# Nanobody substitutions against a Streptomyces DUF4262 domain-containing protein

Target: MVTVPPDEEGPGFAYTVGLWHSFRTPEVAMFGLDIHVMRTCLNTLGQRAAQGRTLSDGQRCTDVIAHHSLALKAVDPRWHRTFFGSAISFYRRPPFPVLEAVWPDREGHYLWQDESGHSYRKSQPWLWLEPAEHPVGVWTTPL

Starting nanobody, numbered sequentially: DVQLQASGGGSVQAGGSLRLSCVASQNTLAVYDIGWYRQVPGSQRERVALIDYEGGEVAGSVEGRFTISRDNAKNSIYLQMNNLKPEDSAVYYCRADLGGTYWGQGTQVTVSS

The predicted pose of the binder on its target:
């Protein structure tokens, strides 16, 4: 498990390293919540994968965080060098699949829904879009 | 199974303050909805505060006097109770919700006139 705390350049994030190697299920990344929350969510998803519950694009994962599902979205591989350096070092040779676990706002609206709040939308990147198509902001600003 | 421990109750005079704590030794409460409930004998439990991963809120009857907070590094949820009134006297329970519901043992709060 790799964790990156929040700093002046953006919110924190976390991701798994080894799920693909050990279980042939994608690695999972999560952004924009308290690091303890994200670590716990990713550990739960990793344990489910280890027990044979494969993780895939488009899944909604219940009972990982209270009252809401996490939405799994396939990460465009062009983001790997931006966020997943330890996974690149471990695997040496891409590709390795990554899913982003997207959490909804308190009312259950996800990033892509019109009802979701402006502040909430900045909390998480849209990694299923290629970088050139991603909205300009905290996740696309170089240094 | 989640094992919750609620503490911090006691006796105070009206206008005083108490801080209740809810902790778990084996589960990370950060992913749970945590509520504080109170009960007087012969009545149903009344929710006075709730906190989720985006923040907390309190019931209108205690607004401005009670505050719920979370310290994820200590795996702890707090209820700060200020300007206490005799009608706040009750057994206070914390409750944790994720796929299931788990209750802590109560802690008595007694506010004297």
């Amino acid at each position: 498990m790799v964790t990156v705390p929040p700093d002046e350049e953006g919110p924190g994030f976390a991701y798994t390293v080894g799920l693909w190697h050990s279980f042939r299920t994608p690695e999972v990344a999560m952004f924009g919540l308290d690091i303890h929350v994200m670590r716990t969510c990713l550990n739960t998803l990793g344990q489910r994968a280890a027990q044979g519950r494969t993780l895939s694009d488009g899944q909604r994962c219940t009972d990982v965080i209270a009252h809401h599902s996490l939405a799994l979205k396939a990460v465009d591989p062009r983001w790997h060098r931006t966020f997943f350096g330890s996974a690149i070092s471990f695997y040496r040779r891409p590709p390795f699949p990554v899913l982003e676990a997207v959490w909804p706002d308190r009312e259950g609206h996800y990033l892509w829904q019109d009802e979701s709040g402006h502040s909430y939308r900045k909390s998480q990147p849209w990694l299923w879009l290629e970088p050139a198509e991603h909205p300009v902001g905290v996740w696309t600003t170089p240094l | 199974d989640v094992q919750l421990q609620a503490s911090g109750g006691g006796s105070v005079q009206a206008g005083g303050s108490l801080r209740l704590s809810c902790v778990a030794s084996q589960n990370t409460l950060a992913v749970y909805d945590i509520g504080w409930y109170r009960q007087v004998p012969g009545s149903q439990r009344e929710r006075v505060a709730l906190i989720d991963y985006e923040g907390g809120e309190v019931a209108g009857s205690v607004e401005g006097r009670f505050t719920i907070s979370r310290d994820n590094a200590k795996n702890s949820i707090y209820l700060q109770m200020n300007n206490l009134k005799p009608e706040d006297s009750a057994v206070y329970y914390c409750r944790a919700d994720l796929g299931g519901t788990y209750w802590g043992q109560g802690t008595q709060v007694t506010v004297s006139s």

All structures and binding effects here are computed predictions, not measurements.

## Step 1: G99T

G99T, in CDR3, likely makes a far looser binder than the starting design, our reference for now. The glycine only grazes target D63, and the variant cannot be placed reliably. Threonine may restrict the loop, but the contacts don't reveal a cause.

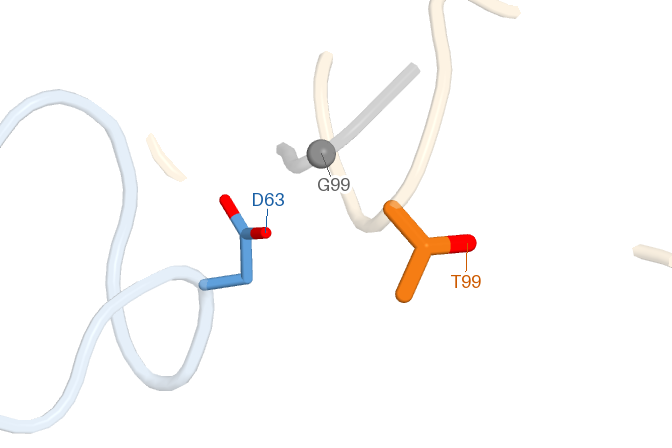
G99T laid onto the earlier pose near target D63, with the old side chain gray, the new one orange and the target blue. Dashes in these pictures mark polar contacts in a single prediction; only those that persist from model to model count as bonds in the text.

## Step 2: D33S

With D33S, in CDR1, predicted affinity goes up. The aspartate touches target A66 and H67 and hydrogen-bonds to the histidine. Serine keeps that bond with less contact at A66, so a small, neutral side chain may fit more easily. This becomes the reference.

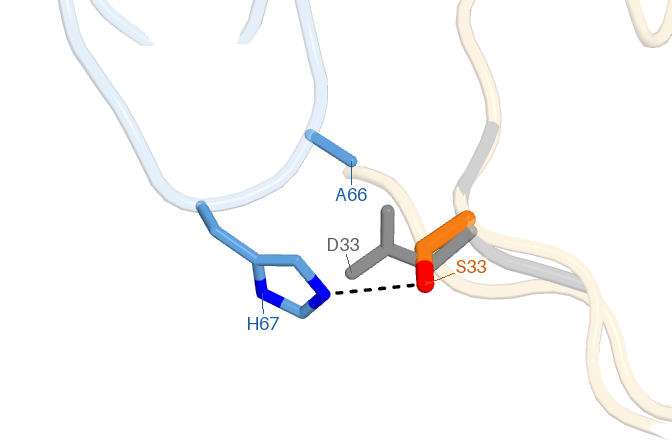
D33S beside target A66 and H67.

## Step 3: V31T+E54L+G99T

In silico, V31T+E54L+G99T improves on the reference's affinity. Binder T31 gives up valine's contact with target V37 but adds a hydrogen bond to the V64 backbone, keeping T40, I65 and the main-chain bond to A66. In CDR2, L54 trades glutamate's hydrogen bond to the target R106 backbone for nonpolar contact along W103, D105 and R106.

Binder T99, unfavorable alone in step 1, now rests against target D63, while binder T28 and S33 lose their hold on target T40 and H67, respectively. No single substitution can take the credit, and all three carry forward.

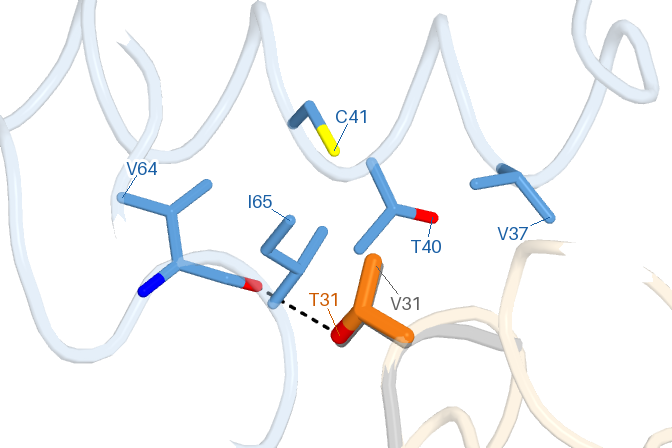
V31T among target V37, T40, V64 and I65.

## Step 4: E57T

E57T, in CDR2, is expected to match the reference as a binder. The glutamate only brushes target R106, so there is little to lose. Threonine makes no lasting contact, and binder G55's backbone bond to R106 also goes. The reference stands.

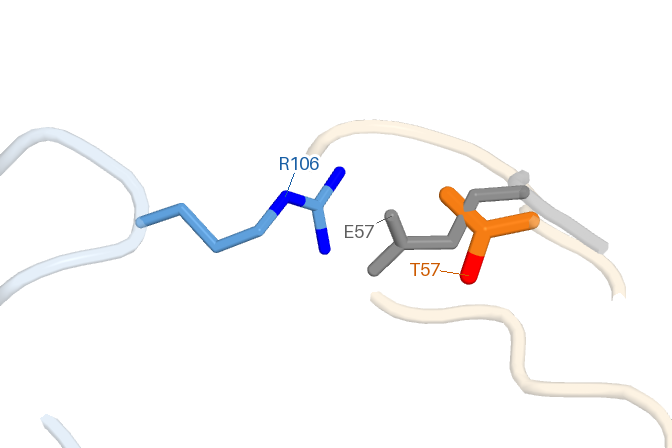
E57T near target R106.

## Step 5: T31V+S33P+E57S

For T31V+S33P+E57S, the prediction is greatly weakened binding, so the set is dropped. No reliable pose emerges. Valine lacks the hydroxyl that bonds to target V64, and proline could distort CDR1 near A66 and H67. Binder position 57 was only at the edge of target R106, but the three effects can't be separated.

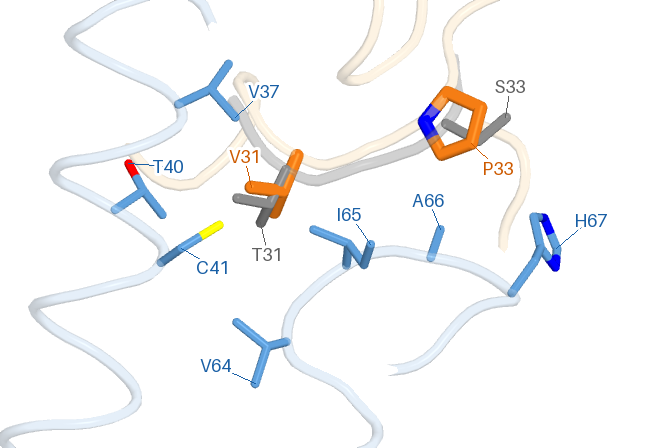
T31V+S33P near target V64, I65, A66 and H67.

## Step 6: T101V

T101V likely leaves affinity on par with the reference. Neither side chain at this CDR3 position stays in touch with the target. Binder D97 picks up a hydrogen bond to target H67, without a clear benefit, and we keep T101.

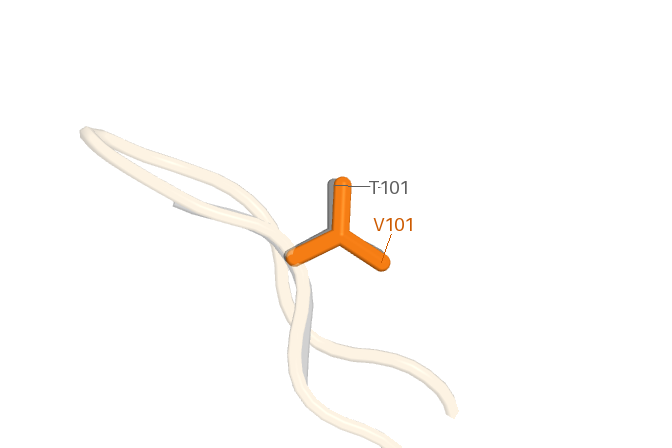
T101V, with no target residue close enough to draw.

## Step 7: T28L

Predicted affinity is flat with T28L, in CDR1. Threonine skims target T40, and the larger leucine finds no steady partner. Elsewhere, binder E57 meets target R106, while framework N72 loses its hydrogen bond to target D34. The reference is unchanged.

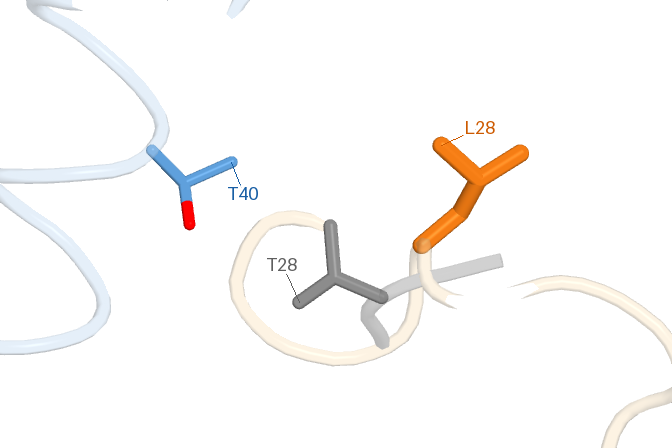
T28L near target T40.

## Step 8: D52Q

The modelled affinity of D52Q falls far below the reference's. This CDR2 aspartate forms a salt bridge with target R106, and with glutamine the model finds no convincing placement. Glutamine is both neutral and longer, which suggests that the charge, its position or both matter. D52 stays.

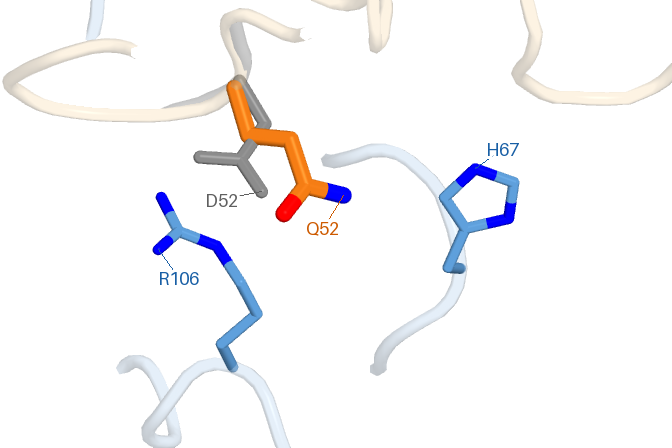
D52Q laid onto the earlier pose near target H67 and R106.

## Step 9: L54I

Make L54I and you would expect binding to match the reference. Isoleucine covers the same target residues as leucine: W103, D105 and R106. This surface appears to accept either shape of a sizeable hydrophobic side chain. We retain leucine.

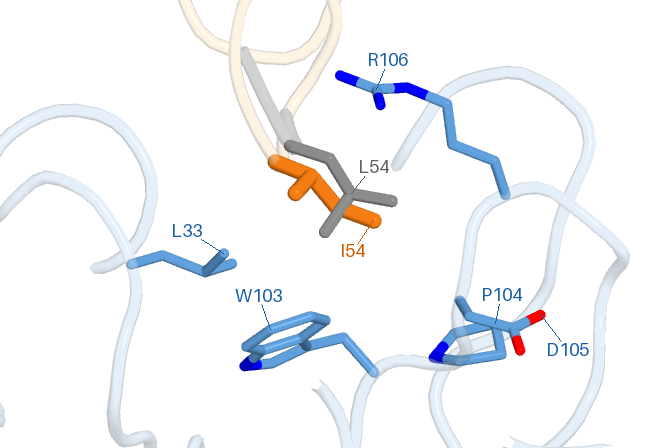
L54I against target W103, D105 and R106.

## Step 10: L54T

L54T is predicted to weaken binding sharply and is discarded. Threonine loses target W103 and D105 and hardly reaches R106, and binder G55's backbone bond to R106 disappears. Isoleucine is also beta-branched, and polar glutamate reached W103 earlier, so insufficient size is a plausible explanation.

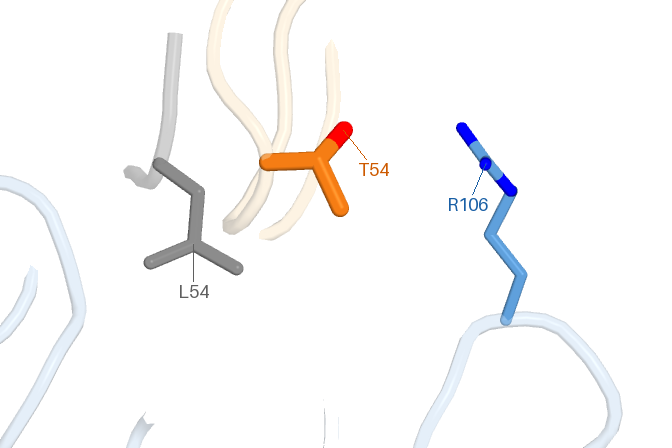
L54T near target R106, with the old binder laid onto the new pose.

## Step 11: I34T+D97E

I34T+D97E likely gives a tighter binder than the reference. In CDR3, D97 touches target H67, and E97 adds a hydrogen bond to it, perhaps helped by its extra reach. Binder position 34, in CDR1, has no steady target contact either way, though it could act indirectly. The pair is not tested separately, and both enter the reference.

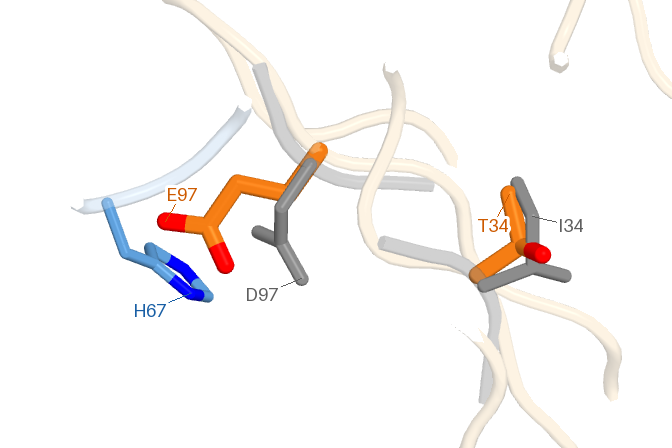
I34T+D97E with target H67.

## Step 12: E57T

Trying E57T on this new reference leaves predicted affinity level. Here the glutamate does form a salt bridge with target R106, which threonine barely reaches. That bridge seems dispensable, possibly because binder D52 already pairs with the same arginine. The substitution is not adopted.

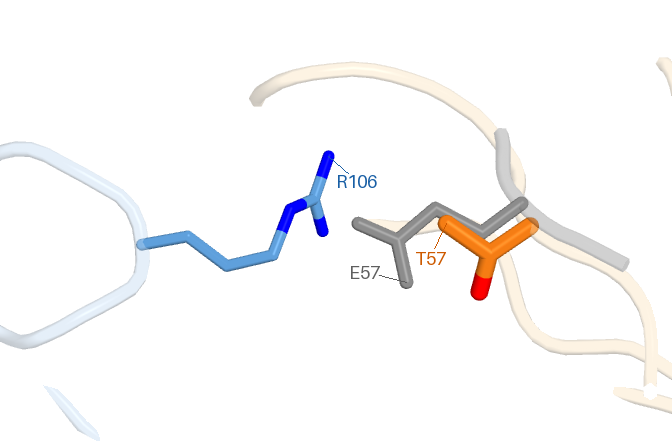
E57T beside target R106.

## Step 13: A30P+T31V+S33L

In silico, affinity declines with A30P+T31V+S33L. Binder P30 adds target H36 to alanine's contact with V37, and L33 leans on H67 where serine only grazed it. Binder V31, however, loses the hydrogen bond to target V64. That loss or strain in CDR1 may outweigh the extra contact, and the reference holds.

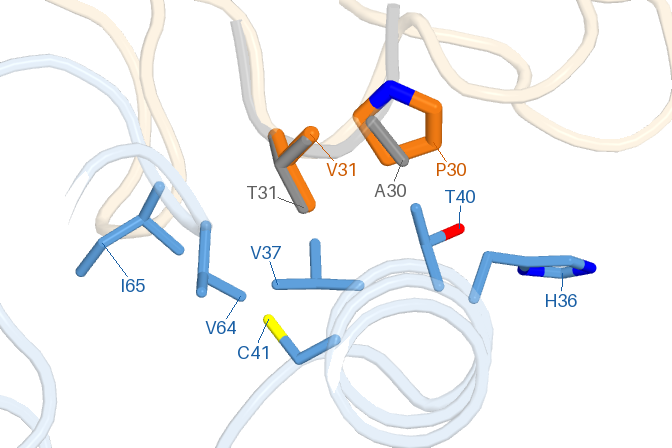
A30P+T31V near target H36, V37, T40, V64 and I65.

## Step 14: G100N+T101V

G100N+T101V should, by the prediction, equal the reference as a binder. Both CDR3 positions lack lasting target contacts before and after. Neighboring T99 gains a hydrogen bond to target D63, apparently worth little, and the pair is left out.

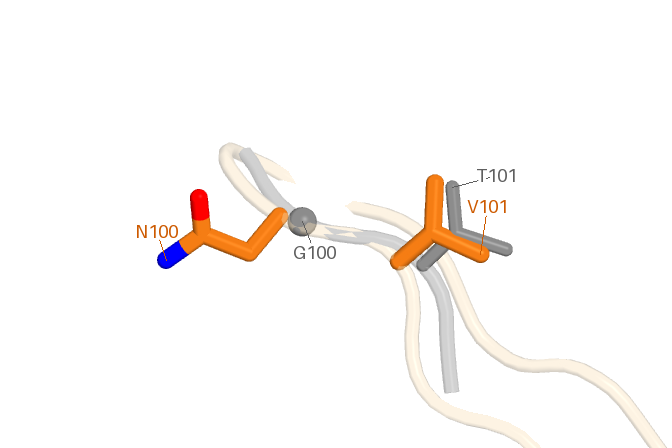
G100N+T101V, with no target residue within drawing range.

## Step 15: E57T+G100N

Computed binding is essentially unchanged for E57T+G100N. Binder position 57 loses its salt bridge and contact with target R106, N100 finds no partner, and T99 again bonds to target D63. These changes could offset each other, but steps 12 and 14 suggest each is minor. Neither substitution is kept.

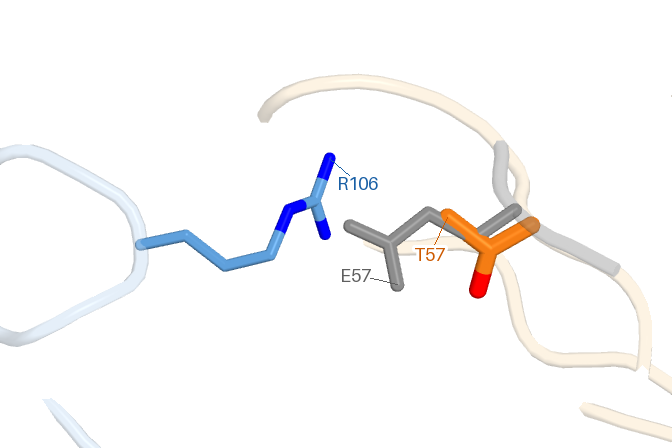
E57T and target R106.

## Step 16: T28S+T31A

T28S+T31A likely binds about as well as the reference, which stays. Binder S28 skims target T40 as threonine did. Binder A31 loses T40 and the V64 bond but retains I65 and the main-chain bond to A66.

Meanwhile, binder A30 gains target H36, and the L54 backbone bonds to target R106. These may compensate, but the T31 hydroxyl does not look essential.

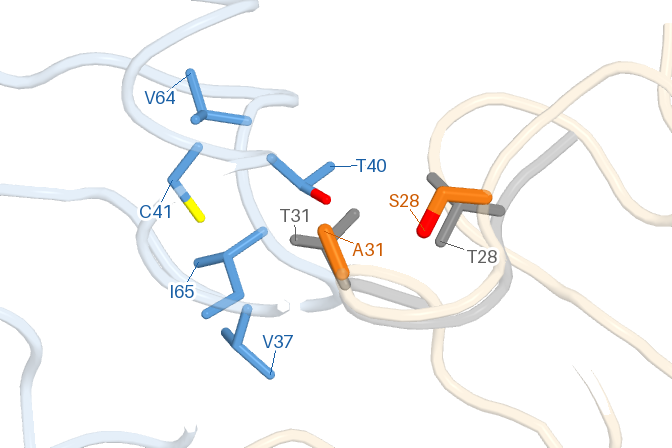
T28S+T31A near target T40, V64 and I65.

## Step 17: T31V+S33D+E97D

Predicted affinity drops steeply with T31V+S33D+E97D, which restores three starting residues. Binder V31 touches target L33 and I65, losing T40 and the bonds to both V64 and A66. Binder D33 hardly meets target H67, while D97 still hydrogen-bonds to it. A shifted CDR1 is a plausible cause, though no substitution is isolated. The set is dropped.

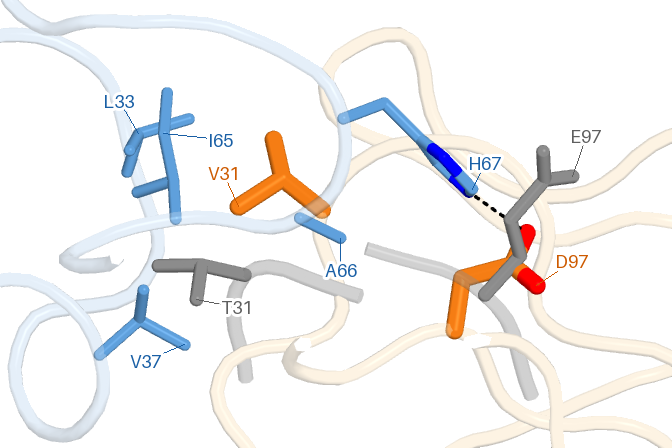
T31V+E97D near target L33, I65, A66 and H67, with the old binder laid onto the new pose.

## What the predictions favor

The best design comes from step 11 and carries V31T+D33S+I34T+E54L+D97E+G99T. It has a confidently modelled interface and is predicted to bind far better than the start.

Final sequence: DVQLQASGGGSVQAGGSLRLSCVASQNTLATYSTGWYRQVPGSQRERVALIDYLGGEVAGSVEGRFTISRDNAKNSIYLQMNNLKPEDSAVYYCRAELTGTYWGQGTQVTVSS

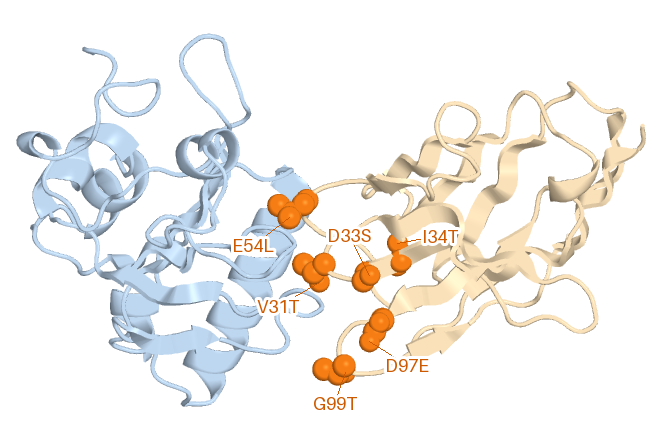
The final complex, with the target pale blue, the binder pale orange and side chains that differ from the start as orange spheres.

Around the target's W103–R106 loop, the predictions favor aspartate at binder position 52 to pair with R106, and leucine or isoleucine at 54. Binder Y53, never varied, lies against target L33, I65, H68 and W103 and bonds to the P104 and D105 backbone.

Along the target's D63–H68 loop, they favor threonine or alanine at binder position 31 with the main-chain bond to A66 intact, and serine over aspartate at 33. Binder E97 bonds to target H67, L98 covers I65 and A66, and T99 meets D63. The support for E97 and T99 comes only from combinations.

Binder positions 28, 57, 100 and 101 tolerate threonine at 57 and the modest changes tried at the others, with no predicted gain. Avoid D52Q, L54T and G99T on its own in the starting design. Be wary, too, of pairing valine at 31 with proline, leucine or aspartate at 33, since each such set tried against the reference lowers predicted affinity.